A glutamate on an exposed helix, flanked by hydrophobic side chains, marks the site on CdiI, a Comamonas immunity protein against a ribonuclease toxin. The binder is an antibody Fv with heavy (HC) and light (LC) chains. All structures and outcomes here are computed; none comes from an assay.

Target: MDFPIVLCNDFFPAQAFFNSMKDRDFISTLEEFAKGIGRGFDDAVCEFPGELVSEDQPFKGVKFYLFEDEVVLSKLDFLRVLEEACLIYIARHPGDRIRIEELLGLIEVRNDIFNDTGGK

Starting design: VH: EVQLVQSGAEVKKPGASVKVSCKASGYTLTLSSIHWVRQAPGQGLEWMGRIPNFGDDTNYAQKFQGRVTMTRDTSISTAYMELSRLRSDDTAVYYCARAIPYYWGQGTLVTVSS VL: QSVLTQPPSVSEAPRQRVTISCSGSSSNTGGLDFHWYQQLPGKAPKLLIYYNDERAAGVSDRFSGSKSGTSASLAISGLQSEDEADYYCAATDYSLNTYVFGGGTKLTVL

Backbone model:
């Protein structure tokens, strides 16, 4: 388990997503997150509001699925978990620190990727 | 939403120091870095350095090494840039900026004149 | 430290296309990712393109970036008078832990 993150029970689908993620996918995952694009690892999937079709229920933050279970993390909660994942990755890959800090900052500064645009 | 608000314009004499502040409003990540960039009148952008929010990996441009100090106070979400032994060619607008940088402060004019 | 070289000025007619070049030094250019900034008079810089070809939020698709070897280009299509600005390329030098701006290019729309 490359990302042995532990979250509260309500956030278990998010925990499963990060626990299933591999080192080799981390940077590309951050690049997709900076665009508001989610990913899937095994049965765990994350989704941003801009990926909804018009009949879906809108949300603010990031939605995580694991089978029939789902949870929506607020921007703040998502960024806290993501920062923990970044620290784990940097500890194994210290040469990537500046790149990771840049990507995390790109995700932090964008409010638009965490907001539903009303089902355009 | 992150916004960067800088301290007001300053007038200094040669040989003095200036300390510019940059307050982030809203959420601020501990890993995200603050850049300091200056621009002399009619000139291009000049990177001065970067301070990470986490760890001690501060990087200064070689030109400013020994004259610049970048610090932060996480309890009030504020970064600082102090430039010492000012001279007239330090007259510039000083920007703080976040991420790549992506968002920029409004700039702080520092005028160095006798 | 890396040096990014840009032409001092370019000009082109309205509705045409212009490109602005950015050349890095050979010692570290293979590992750089290029960013592009627009600066209107009296304003802070605005990020247009990051990581060579990714548009920042809210940036028109008239702006595009590319990288070829040790050089990068910003292209602006359908030129408008409000595109008159200074344009800077920039890059993080990951080997030196530094950041560098090009000298800037003044765009005039004739």
């Amino acid at each position: 388990m490359d990302f042995p993150i532990v979250l509260c029970n309500d956030f278990f689908p998010a925990q499963a997503f990060f626990n299933s993620m591999k080192d080799r996918d981390f940077i590309s995952t951050l690049e997709e997150f900076a665009k508001g694009i989610g990913r899937g690892f095994d049965d765990a999937v994350c989704e941003f509001p801009g990926e909804l079709v018009s009949e879906d229920q809108p949300f603010k933050g990031v939605k995580f699925y694991l089978f029939e279970d789902e949870v929506v993390l607020s921007k703040l909660d998502f960024l806290r978990v993501l920062e923990e994942a970044c620290l784990i990755y940097i500890a194994r890959h210290p040469g990537d620190r500046i790149r990771i800090e840049e990507l995390l900052g790109l995700i932090e500064v964008r409010n638009d990727i965490f907001n539903d645009t009303g089902g355009k | 939403e992150v916004q960067l608000v800088q301290s007001g314009a300053e007038v200094k004499k040669p040989g003095a120091s200036v300390k510019v502040s940059c307050k982030a409003s809203g959420y601020t990540l501990t890993l995200s870095s603050i850049h300091w960039v200056r621009q002399a009148p009619g000139q291009g952008l000049e990177w001065m350095g970067r301070i990470p929010n986490f760890g001690d990996d501060t990087n200064y441009a070689q030109k400013f090494q020994g004259r610049v100090t970048m610090t932060r106070d996480t309890s009030i979400s504020t970064a600082y840039m102090e430039l010492s032994r000012l001279r007239s060619d330090d007259t510039a607008v000083y920007y703080c900026a976040r991420a790549i940088p992506y968002y920029w402060g409004q700039g702080t004019l520092v005028t160095v004149s006798s | 430290q890396s040096v990014l070289t840009q032409p001092p000025s370019v000009s082109e007619a309205p509705r045409q296309r212009v490109t602005i070049s950015c050349s890095g030094s050979s010692s570290n250019t293979g590992g750089l990712d290029f960013h592009w900034y627009q600066q209107l008079p009296g304003k802070a810089p605005k990020l247009l393109i990051y990581y060579n070809d990714e548009r920042a939020a809210g940036v028109s698709d008239r702006f595009s970036g590319s990288k070829s070897g040790t050089s990068a280009s910003l292209a602006i299509s359908g030129l408008q008078s409000e595109d008159e600005a200074d344009y800077y390329c920039a890059a993080t030098d990951y080997s030196l832990n530094t950041y560098v701006f090009g000298g800037g290019t003044k765009l005039t729309v004739l």

That glutamate is Glu102, hydrogen-bonded to LC Thr92 and LC Tyr94. Residues without a chain label are the target's, and antibody numbering is sequential along each chain. Each trial mutates the incumbent, the best design so far.

The first trial combines HC Tyr102Pro and LC Tyr94Leu. The HC tyrosine rests on Leu106 and Val109, while the LC tyrosine covers Ile98, Arg99 and Glu102. Predicted affinity falls sharply. Neither replacement keeps a steady contact, so lost aromatic packing probably matters, though the blame cannot be divided.

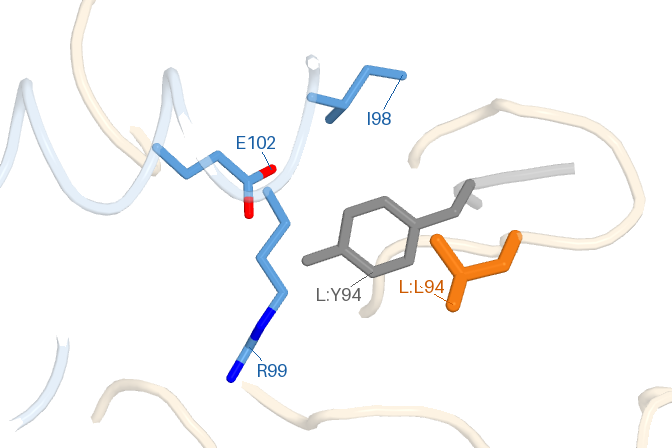
LC Tyr94Leu near Ile98, Arg99 and Glu102, with the old side chain gray, the new one orange and the target blue. Only one of the repeated predictions is pictured each time, with dashes for its possible hydrogen bonds; the discussion ignores those that don't recur across predictions.

LC Asp33Gly replaces a CDR-L1 residue that forms a salt bridge with Arg99. Given this mutation, the binder is expected to bind far worse. Glycine makes no lasting contact and the pose shifts, suggesting that the charge pair helps position the antibody.

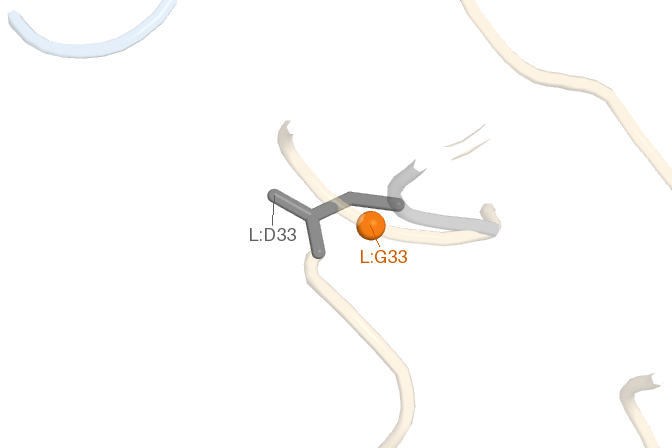
LC Asp33Gly, with the old binder laid onto the new pose and no target residue close enough to draw.

HC Phe54Tyr alters a CDR-H2 ring lying against Leu87, and LC Ala56Leu a residue with no steady contact. Following both, the target is predicted to be bound better, and this becomes the incumbent. The tyrosine retains Leu87 and adds a backbone hydrogen bond with Arg97, while the leucine brushes Val109 and Arg110. Either could contribute.

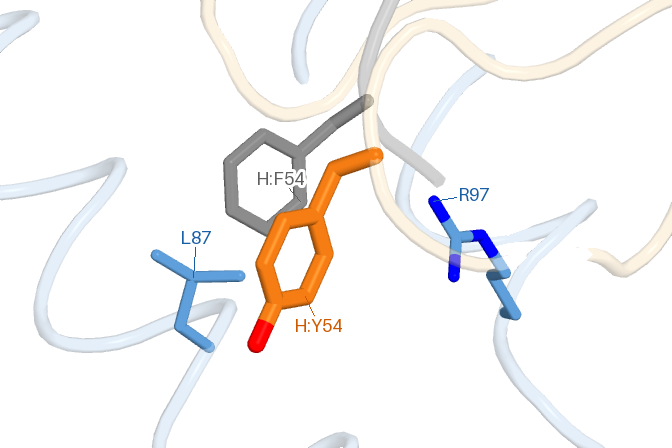
HC Phe54Tyr with Leu87 and Arg97.

HC Pro52Tyr and HC Asp57Trp enlarge two CDR-H2 residues: the proline grazes Arg97 and Glu101, and the aspartate pairs with Arg97. The mutant's modelled binding is greatly diminished. The tyrosine meets Arg97, Ile98 and Glu101, but the tryptophan only skims Arg97. Losing the salt bridge, or the proline's hold on loop shape, may outweigh the added packing.

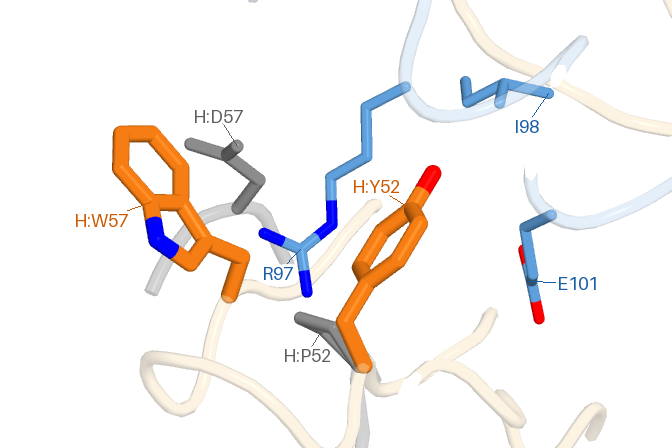
HC Pro52Tyr and HC Asp57Trp with Arg97, Ile98 and Glu101.

HC Tyr27Ala removes a ring touching Leu76, and LC Tyr94Phe removes the hydroxyl from a residue hydrogen-bonded to Arg99 and Glu102. This variant is expected to bind about as well as the incumbent, which stays. Alanine loses contact, while phenylalanine still covers Ile98 and Arg99 without those bonds. The ring at LC 94 may matter more than its hydroxyl.

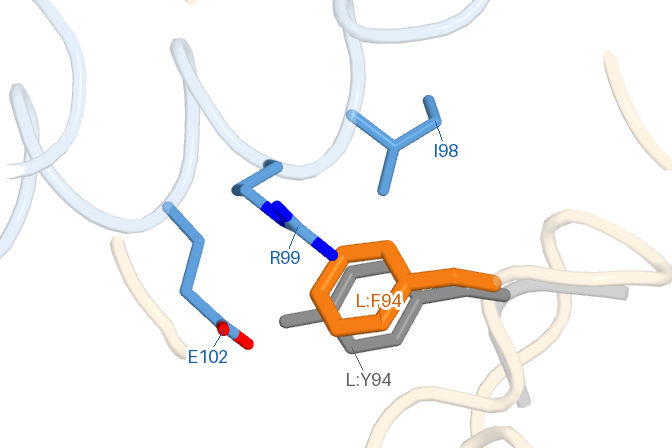
LC Tyr94Phe with Ile98, Arg99 and Glu102.

HC Leu29Ser shrinks a CDR-H1 side chain lying against Glu83, Leu104 and Glu108. Predicted affinity is essentially maintained, and the incumbent stands. Serine and its neighbor HC Thr30 hydrogen-bond to Glu83, plausibly offsetting the lost packing.

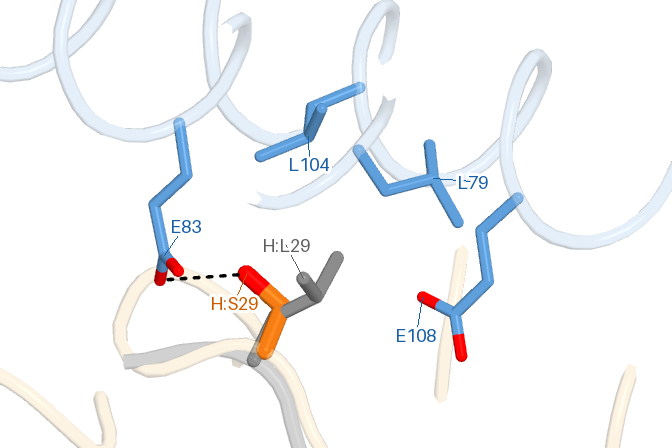
HC Leu29Ser with Leu79, Glu83, Leu104 and Glu108.

HC Ser33Pro and HC Arg50Pro replace two partners of Glu101: the serine hydrogen-bonds to it, and the arginine forms a salt bridge while also touching Ile98. With these prolines, the binder is predicted to bind worse. HC Pro33 merely rests against Glu101 and HC Pro50 loses contact, which probably leaves the carboxylate short of polar partners.

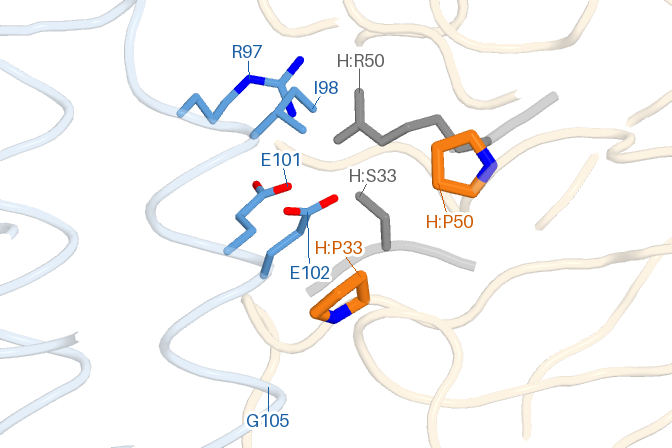
HC Ser33Pro and HC Arg50Pro with Arg97, Ile98, Glu101, Glu102 and Gly105.

HC Ser32Arg changes a residue at the fringe of Glu101, and HC Arg50Phe replaces the arginine spanning Glu101 and Ile98. After these mutations, the target is predicted to be bound far worse. Phenylalanine keeps Ile98 but cannot form the salt bridge, and the new arginine only grazes Glu101. Moving the charge apparently fails to replace its role.

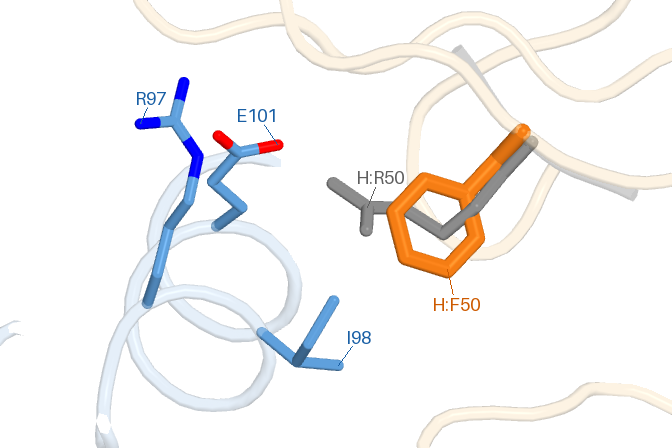
HC Arg50Phe with Arg97, Ile98 and Glu101.

HC Leu29Arg returns to the leucine among Glu83, Leu104 and Glu108. The mutant shows enhanced computed binding and becomes the incumbent. Arginine still lies against Leu104 and adds a salt bridge with Glu108. Its long aliphatic stem and charged tip seem to suit a hydrophobic spot rimmed by acids.

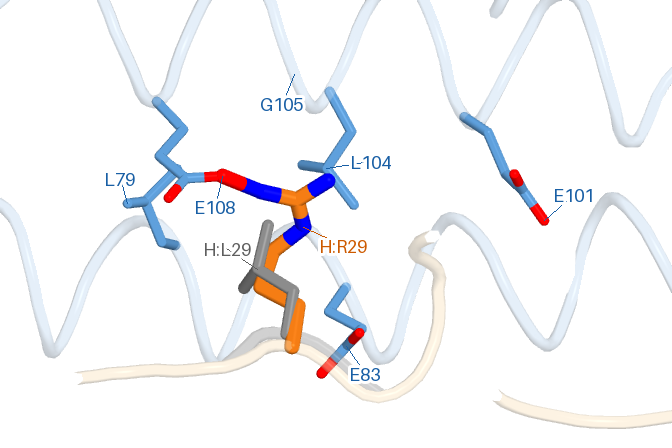
HC Leu29Arg with Leu79, Glu83, Glu101, Leu104, Gly105 and Glu108.

HC Tyr54Trp and HC Tyr103Leu exchange rings that contact Leu87 and Val109, respectively. This variant is a weaker predicted binder than the incumbent. Leucine keeps Val109, and tryptophan reaches widely, adding Glu83, Ile90, Glu101 and Leu104. However, the pose shifts and HC Arg29 loses Leu104 and its Glu108 salt bridge, so the bulk may displace a better interaction.

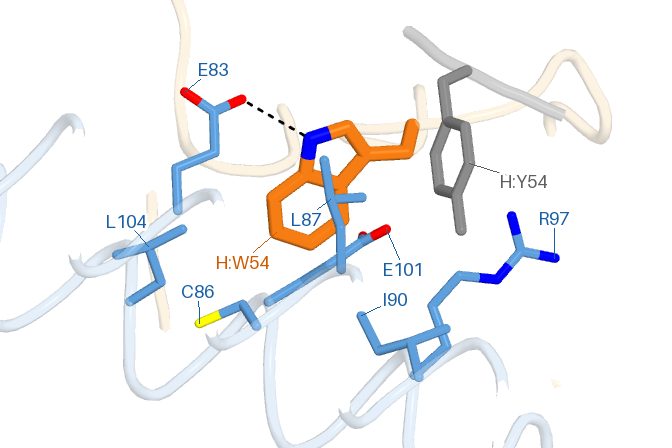
HC Tyr54Trp with Glu83, Cys86, Leu87, Ile90, Arg97, Glu101 and Leu104.

HC Ser32Glu and HC Tyr54Leu replace the serine grazing Glu101 and the tyrosine on Leu87. Predicted affinity improves, and the pair is carried forward. The glutamate sits near the like-charged Glu108, and the leucine only brushes Leu87. These contacts do not explain the gain.

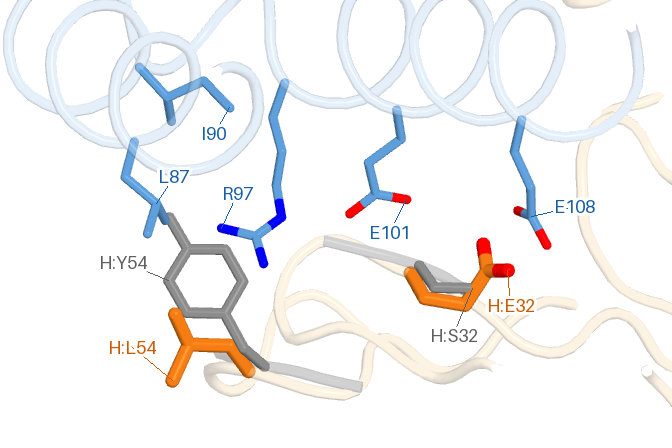
HC Tyr54Leu and HC Ser32Glu with Leu87, Ile90, Arg97, Glu101 and Glu108.

LC Tyr50Trp alters a framework residue that touches Leu106 and hydrogen-bonds to Arg110, while LC Thr92Pro replaces a hydrogen-bonding partner of Glu102. Given both, the binder is expected to bind worse. Tryptophan contacts Ala34, Leu103 and Leu106, but neighboring LC Tyr51 loses those two leucines. Both original hydrogen bonds disappear too, so crowding or lost polar contacts could be responsible.

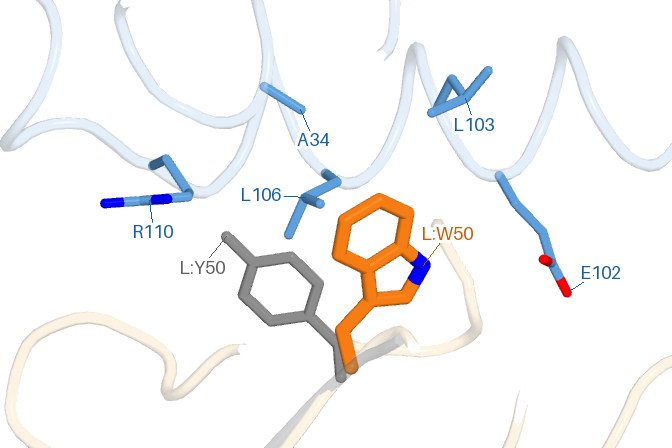
LC Tyr50Trp with Ala34, Glu102, Leu103, Leu106 and Arg110.

HC Arg50Gly and HC Asn59Asp change two residues at Ile98, the arginine in firm contact and the asparagine marginal. Following these mutations, the target is expected to be bound far worse. Aspartate gains a salt bridge with Arg97, but glycine touches nothing steadily. Every replacement of HC Arg50 accompanies a decline, which suggests it matters, although it is never mutated alone.

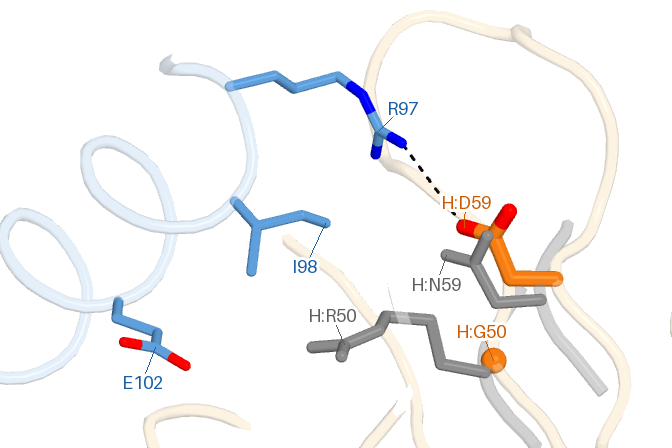
HC Asn59Asp and HC Arg50Gly with Arg97, Ile98 and Glu102.

LC Glu54Asp shortens the CDR-L2 acid that pairs with Lys35. The mutant's modelled binding is roughly preserved, and the incumbent remains. Aspartate scarcely reaches the lysine, so this peripheral salt bridge appears to contribute little.

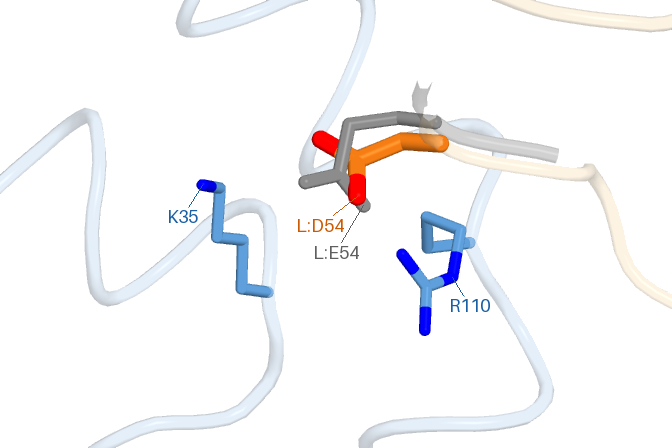
LC Glu54Asp with Lys35 and Arg110.

HC Ser33Asp replaces the serine bonded to Glu101, and LC Tyr50His the tyrosine on Leu106 and Arg110. This variant is predicted to be about as effective as the incumbent and is not adopted. Aspartate pairs with Arg97 but sits beside the like-charged Glu101, while histidine keeps both contacts without the Arg110 hydrogen bond. Gains and losses may cancel.

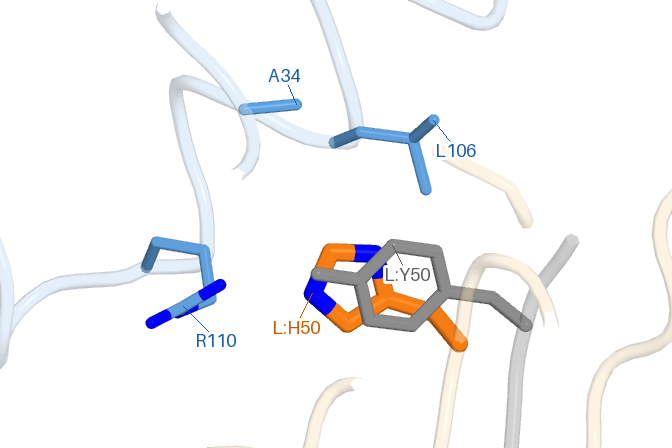
LC Tyr50His with Ala34, Leu106 and Arg110.

The best design carries HC Leu29Arg, HC Ser32Glu, HC Phe54Leu and LC Ala56Leu. It is predicted to bind far better than the start, with a confidently modelled interface.

Final design: VH: EVQLVQSGAEVKKPGASVKVSCKASGYTRTLESIHWVRQAPGQGLEWMGRIPNLGDDTNYAQKFQGRVTMTRDTSISTAYMELSRLRSDDTAVYYCARAIPYYWGQGTLVTVSS VL: QSVLTQPPSVSEAPRQRVTISCSGSSSNTGGLDFHWYQQLPGKAPKLLIYYNDERLAGVSDRFSGSKSGTSASLAISGLQSEDEADYYCAATDYSLNTYVFGGGTKLTVL

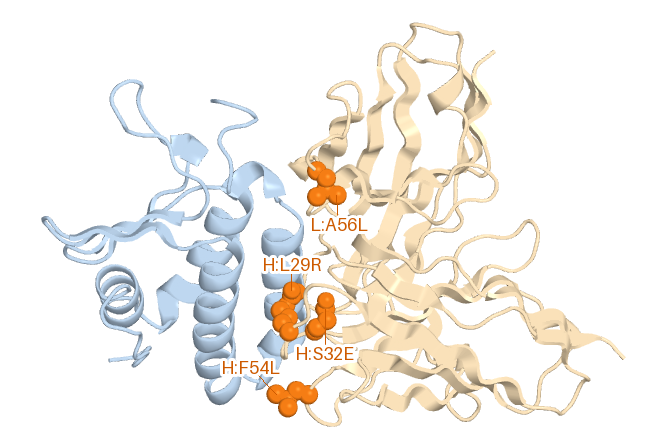
The final complex, target pale blue and binder pale orange, with side chains that differ from the start as orange spheres.

Against this target, the predictions favor charged partners beside hydrophobic cover. The clearest support is for arginine at HC 29, reaching Leu104 and Glu108, and aspartate at LC 33, which pairs with Arg99 in the starting model. Combined mutations suggest keeping HC Arg50 by Ile98 and Glu101, an aromatic at LC 94 over Ile98 and Arg99, and HC Tyr102 on Val109. HC Leu31, HC Ile100 and LC Tyr51 supply further hydrophobic contact, while HC Arg98 pairs with Glu108 and LC Thr92 hydrogen-bonds to Glu102. HC 27 and LC 54 look tolerant.

The predictions disfavor trading anchoring side chains for glycine or proline, and every variant introducing tryptophan is predicted to fare worse, though always with a second mutation. Extra contact seems worthwhile only when the existing pose and polar partnerships survive.